# Side-chain swaps in a nanobody designed against KHNYN

The target was the RNase NYN domain of the human protein KHNYN.

Target sequence: LRHIVIDGSNVAMVHGLQHYFSSRGIAIAVQYFWDRGHRDITVFVPQWRFSKDAKVRESHFLQKLYSLSLLSLTPSRVMDGKRISSYDDRFMVKLAEETDGIIVSNDQFRDLAEESEKWMAIIRERLLPFTFVGNLFMVPDDPLGRNGPTLDE

Starting nanobody (VHH): EVQLVESGGGLVQPGGSLRLSCAASGFTFRFYTMSWVRQAPGKGLEWIGRIIGNGYTDYNPSLKSLVTISRDNSKNTLYLQMNSLRAEDTATYYCARPKYPSAGPPELVLRYLAYWGQGTTVTVSS

In silico complex, binder last:
Amino acid sequence: LRHIVIDGSNVAMVHGLQHYFSSRGIAIAVQYFWDRGHRDITVFVPQWRFSKDAKVRESHFLQKLYSLSLLSLTPSRVMDGKRISSYDDRFMVKLAEETDGIIVSNDQFRDLAEESEKWMAIIRERLLPFTFVGNLFMVPDDPLGRNGPTLDE
Amino acid sequence: EVQLVESGGGLVQPGGSLRLSCAASGFTFRFYTMSWVRQAPGKGLEWIGRIIGNGYTDYNPSLKSLVTISRDNSKNTLYLQMNSLRAEDTATYYCARPKYPSAGPPELVLRYLAYWGQGTTVTVSS
């Protein structure tokens, strides 16, 4: 089974309908892969989201993921008084490169794909998009194409 | 290939200070939480502390006053500064890295350390 790298912010915001950061959405995604036998799961979450005032819905789900040592808490970058999360994208792609992992995100990582042909290949072959219907997490049946790794490999 | 190589051990007098280094290669050093662990002769492993990529540190409470962990991400090097050394600080000191750049409760850190250096021996003796 492949290492599963979850873009925590992307998953949380999709589940939160782009209005709030939903920790429940992250937990649902983790449970989906866990139920399929995955144990090598890393969830990228900006460190500031773990703070008391981080505008996180149902934060007890993040606390549970932390207790299971599944979170990678990334440093945030502040630009013009706003937190910028594009730093996390580079972390995720680099980790997937080093571990031959699969990235779960609806972000296309286009700037990083332009930076490197190797990263372009990773993004094209190992990026797993997803959909939520309420609390139901879904991925395509053949998510990585015939030339990429499968979830079951 | 992940490699961790400790150096800087040796003989030091009680009350003295010593700085250990750990040279890292084969991975993107700045992404990973790094730990120091020691093992006194005939004893089990004792976690000393850890440092995440941004420099935040977390220490074993019983050792916090005696040690400082730092890192230089431009040199791929982890450091352990030890002060006011006592005979009971005689041990082999290891640097170690988890399998993934994850974070969790400090009491579980030893269970997640996957890559270890060979260690460097510190002897505190008159």

The site included the target's helix and loop residues Y66 to L70, strand residues D40, T42, L71 and S72, and a helical face bearing F91, K94, L95, E98 and T99. Numbering is sequential along each chain, with no antibody scheme applied.

All structures and binding outcomes described here were computed, and none was measured. Each candidate was made from, and compared with, the best design so far, called the parent sequence.

## 1. Y to G at position 112

The binder's Y112, in CDR3, rested against target S69. Removing its side chain left the ranking about the same, and the swap was not kept. G112 made no lasting contact, and the salt bridge from binder K99 to target D40 disappeared. The ring seemed dispensable in this background.

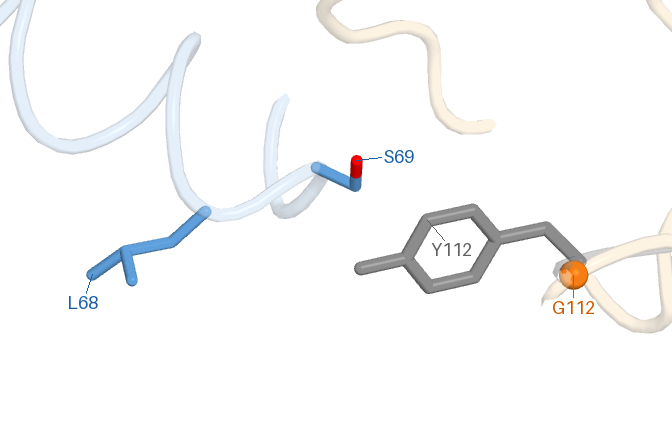
Y to G at position 112, with the old side chain in gray, the new residue in orange and target L68 and S69 in blue. The close-ups each come from a single predicted structure, whose polar contacts are dashed; the discussion ignores those that don't recur across predictions.

## 2. A to S at position 103

In CDR3, A103 shared a backbone-to-backbone hydrogen bond with target L71. Predicted affinity hardly moved with serine, so alanine stayed. Binder residues 102 to 104 now engaged target S69, while the loop lost contacts with S72 and Y66. The gains and losses may have cancelled.

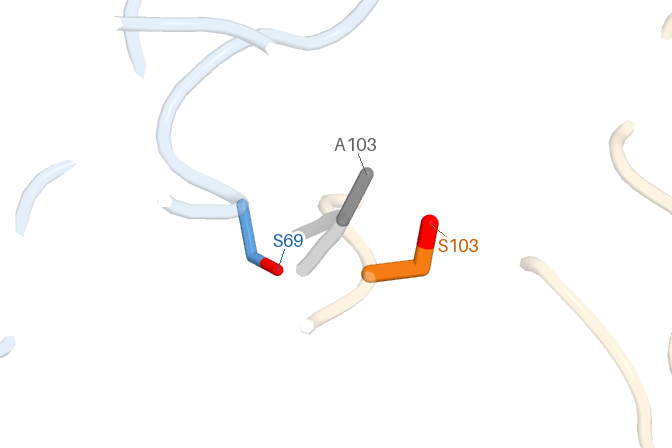
A to S at position 103 beside target S69, with the old binder overlaid on the new pose.

## 3. Y to G at position 100

Y100 of CDR3 lay against target H3, D40 and T99 and hydrogen-bonded to D40. The glycine candidate ranked worse and was dropped. It could not be placed reliably on the target. Glycine offers neither a ring for packing nor a hydroxyl for bonding, and its flexibility may also have loosened the loop.

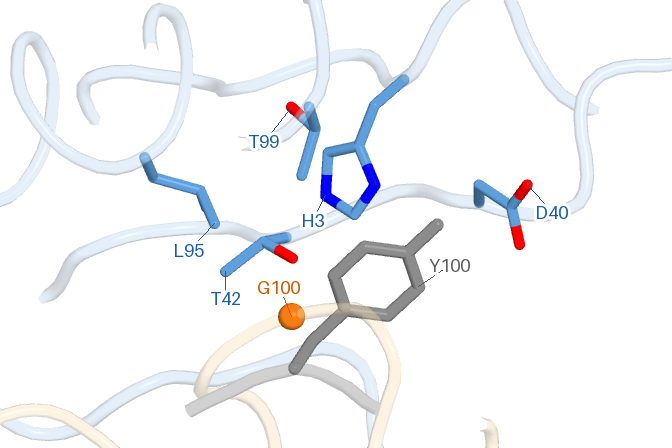
Y to G at position 100, with target H3, D40, T42, L95 and T99.

## 4. R to S at position 30

The CDR1 residue R30 only grazed target Y87. The calculation had no real preference between arginine and serine, and the parent sequence stood. S30 found no stable partner, although binder A103 gained packing against target Y66 and L73. The arginine had probably contributed little.

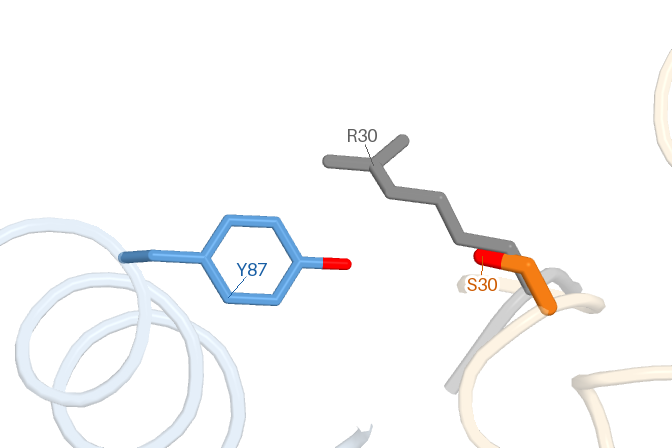
R to S at position 30, with target Y87.

## 5. P to M at position 101

P101 in CDR3 touched target L95, and its backbone hydrogen-bonded to S72. Methionine was expected to reduce affinity and was not retained. No dependable binding arrangement emerged. Proline restricts the backbone, so a flexible replacement may have cost the loop its shape.

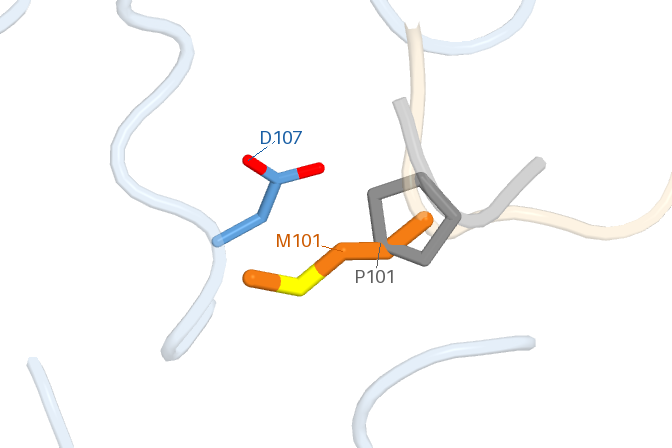
P to M at position 101, with target D107 and the old binder overlaid on the new pose.

## 6. P to M at position 105

Further along CDR3, P105 sat against target Y66 and S67. Predicted affinity decreased with methionine, so proline remained. The modelled complex was too uncertain to assign new contacts. Proline rings often pack well on aromatic side chains, and both that fit and the backbone restraint may have mattered.

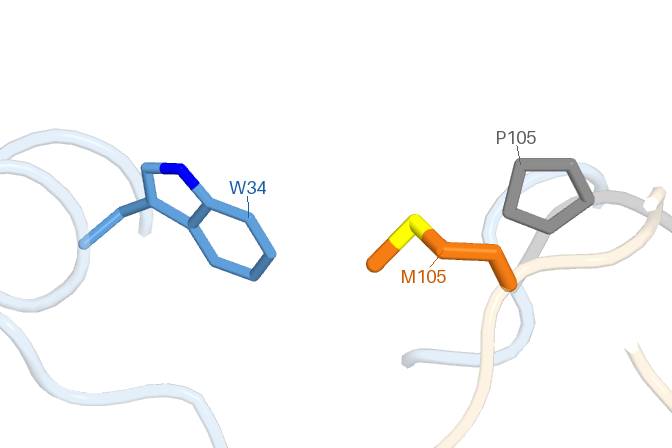
P to M at position 105, with target W34 and the old binder overlaid on the new pose.

## 7. S to F at position 102 and G to L at position 104

Within CDR3, S102 brushed target S69, L71 and S72, while the backbone of G104 hydrogen-bonded to Y66. The double swap ranked slightly worse and was set aside. Its position on the target was unresolved. Two bulky side chains may have crowded the loop, but their effects could not be separated.

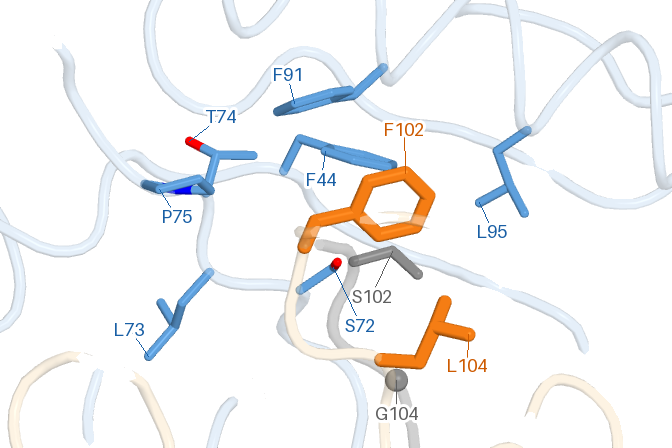
S to F at position 102 and G to L at position 104, with target F44, S72 to P75, F91 and L95 and the old binder overlaid on the new pose.

## 8. P to E at position 101

This swap put a negative charge where binder P101 met target L95 and S72. The calculation disfavored it, and proline was kept. The candidate had no trustworthy placement. A carboxylate suits a leucine neighbor poorly, but uncharged methionine had also ranked worse, making the loss of proline the simpler explanation.

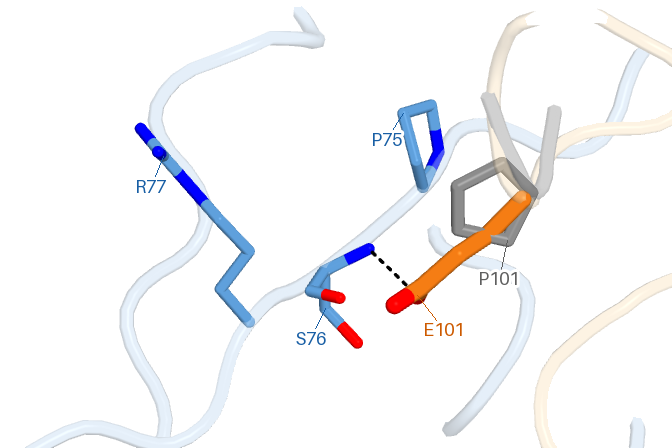
P to E at position 101, with target P75, S76 and R77 and the old binder overlaid on the new pose.

## 9. F to L at position 31

F31 in CDR1 leaned on target F91 and K94. With leucine, predicted affinity increased, and this candidate became the parent sequence. L31 kept both partners, while binder N54 lost its hydrogen bond to target Q47. These contacts did not explain the gain, though a smaller hydrophobic side chain may have fitted the helix more comfortably.

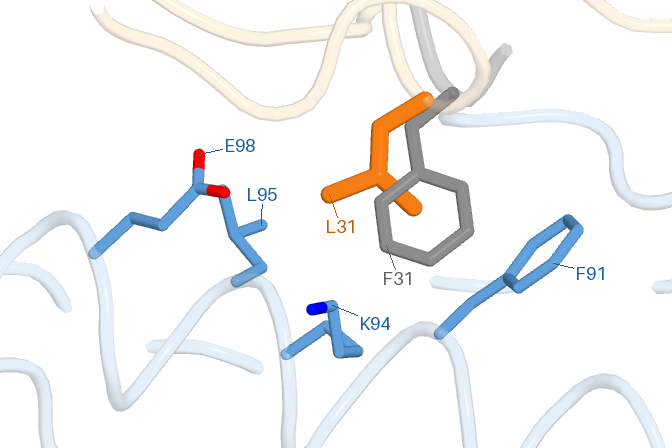
F to L at position 31, with target F91, K94, L95 and E98.

## 10. L to M at position 31 and Y to N at position 112

Binder L31 contacted target F91 and K94, and binder Y112 contacted S69. Together the swaps left predicted affinity essentially unchanged, and neither was carried forward. M31 lay against F91 and L95, and N112 hydrogen-bonded to S69. Binder Y32 and N54 gained hydrogen bonds to target E98 and Q47, respectively. Both swaps could have been neutral, or one could have offset the other.

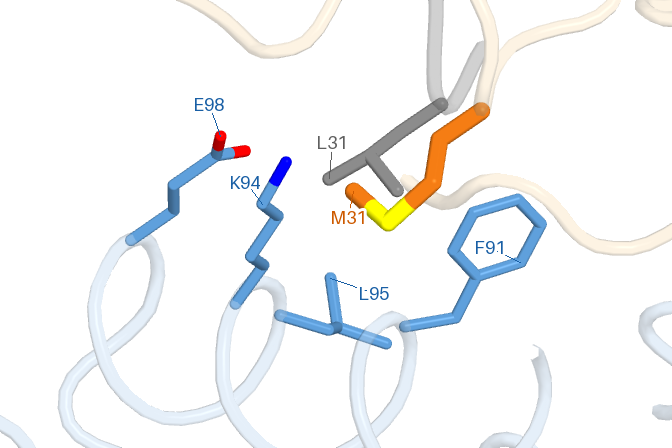
L to M at position 31, with target F91, K94, L95 and E98.

## 11. N to D at position 54 and G to S at position 104

N54 in CDR2 now only skimmed target Q47 and P75, while G104 in CDR3 bonded through its backbone to Y66. The pair was favored by the calculation, and both swaps entered the parent sequence. D54 touched P75 lightly. S104 preserved the backbone bond and added packing against target S69, and binder L108 settled against S67. A snugger CDR3 was a plausible cause, but neither swap was tested alone.

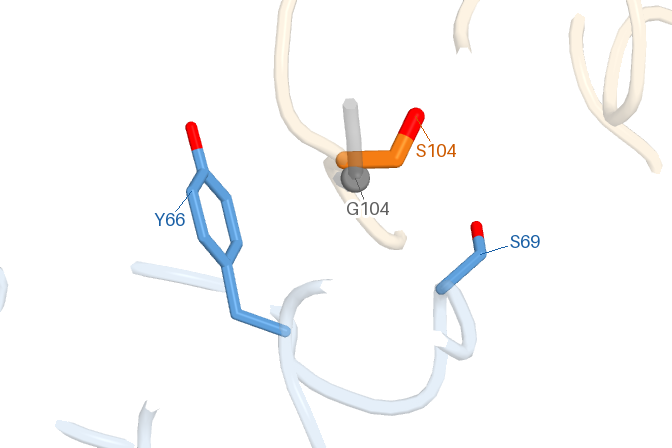
G to S at position 104, with target Y66 and S69.

## 12. Y to N at position 112

In the current parent sequence, Y112 covered target L68 and S69 and hydrogen-bonded to the backbone of S67. Asparagine ranked worse, so tyrosine stayed. N112 made just a hydrogen bond to S69, and despite some new contacts elsewhere, the recently gained packing of binder S104 and L108 vanished. Tyrosine had been replaceable when it touched only S69, so its wider role here probably made it harder to lose.

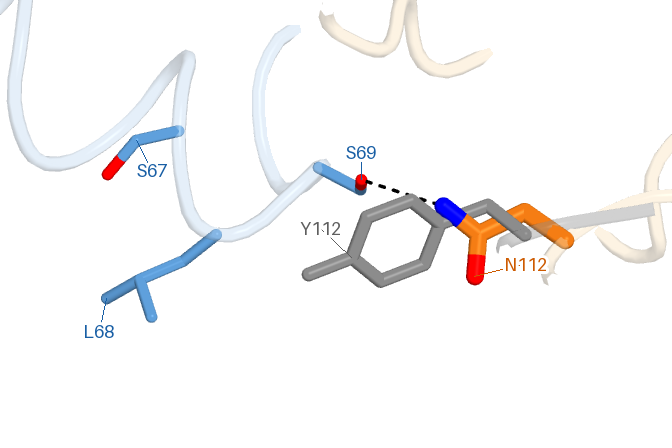
Y to N at position 112, with target S67, L68 and S69.

## 13. R to F at position 50 and S to L at position 102

R50 in CDR2 made glancing contact with target Y66, and S102 in CDR3 rested on S69 and hydrogen-bonded to its backbone. Predicted affinity decreased sharply, and both swaps were discarded. No reliable complex was obtained. Leucine could not supply serine's side-chain hydrogen bond and may have been too large, although the swap at position 50 could also have been responsible.

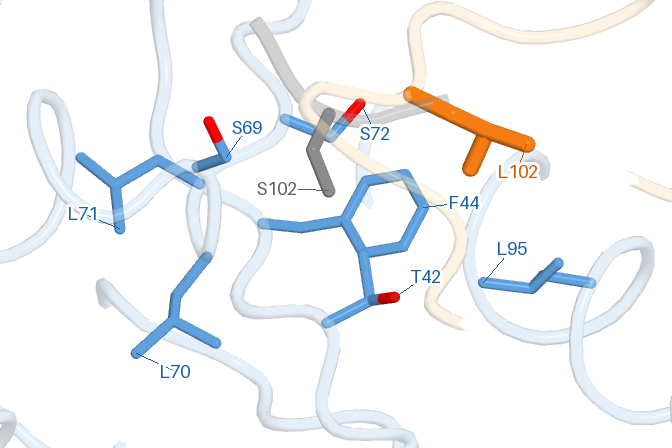
S to L at position 102, with target T42, F44, S69 to S72 and L95.

## 14. S to T at position 102

Binder S102 had target S69 as its partner for both packing and hydrogen bonding. Threonine was expected to enhance affinity and joined the parent sequence. T102 retained the bond to the S69 backbone, added another to S69, and nestled against target T42, S69, L70 and L71. Its extra methyl group probably filled a small space while the hydroxyl kept bonding, a combination that neither phenylalanine nor leucine offered.

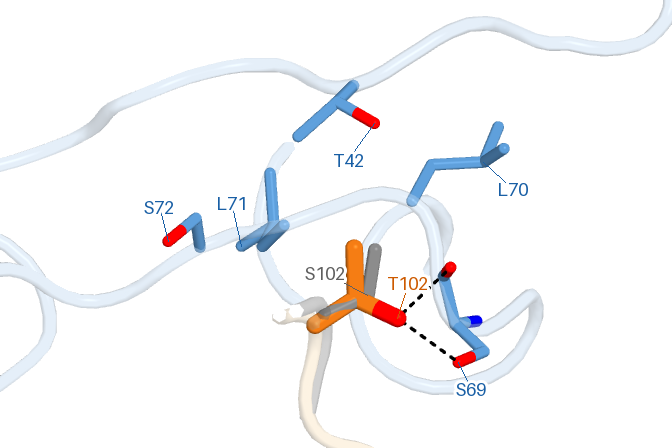
S to T at position 102, with target T42 and S69 to S72.

## 15. T to Y at position 28 and Y to R at position 32

Both CDR1 residues engaged target E98: T28 through backbone and side-chain hydrogen bonds, and Y32 through a hydrogen bond and packing. The candidate ranked far worse and was not adopted. Y28 kept the backbone bond and reached target K94, R32 formed a salt bridge with E98, and binder S104 lost its bond to target Y66. The new charge pair apparently did not make up for the lost interactions, though neither swap could be singled out.

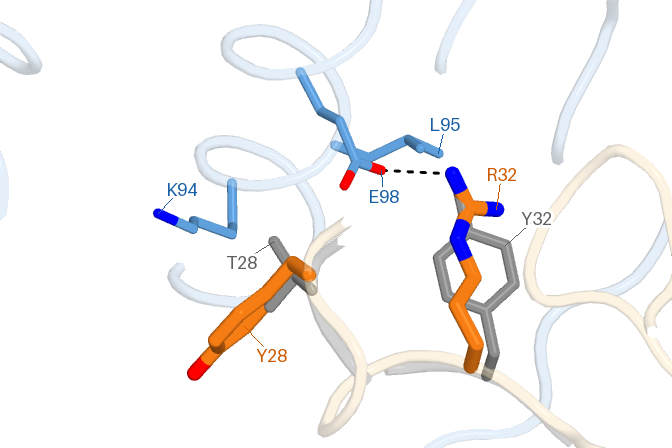
T to Y at position 28 and Y to R at position 32, with target K94, L95 and E98.

## The final design and the target's preferences

Candidate 14 was the best overall. It carried F to L at position 31, N to D at position 54, S to T at position 102 and G to S at position 104. It ranked far better than the starting nanobody, and its interface was predicted with moderate confidence.

Final sequence: EVQLVESGGGLVQPGGSLRLSCAASGFTFRLYTMSWVRQAPGKGLEWIGRIIGDGYTDYNPSLKSLVTISRDNSKNTLYLQMNSLRAEDTATYYCARPKYPTASPPELVLRYLAYWGQGTTVTVSS

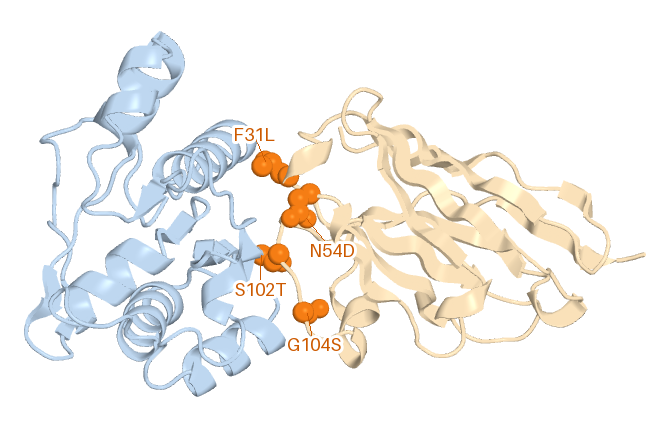
The final complex, with the target in pale blue, the binder in pale orange and side chains that differ from the start as orange spheres.

The predictions favored an interface carried mainly by CDR3. They preferred tyrosine at position 100, which joined binder K99 in engaging target D40, and prolines at 101 and 105. Near target S69, they favored small hydroxyl-bearing side chains: threonine at 102 and, less certainly, serine at 104, which was only tested alongside aspartate at 54. Tyrosine at 112 was preferred once it spanned target S67 to S69.

In CDR1, the predictions favored a medium-sized hydrophobic residue at position 31 against target F91, with binder T28 and Y32 hydrogen-bonding to target E98. They argued against replacing either proline or stripping away the Y100 side chain. On the weaker evidence of paired swaps, they also argued against bulky hydrophobic residues at 102 and 104, phenylalanine at 50, and trading the neutral partners of E98 for added bulk and charge.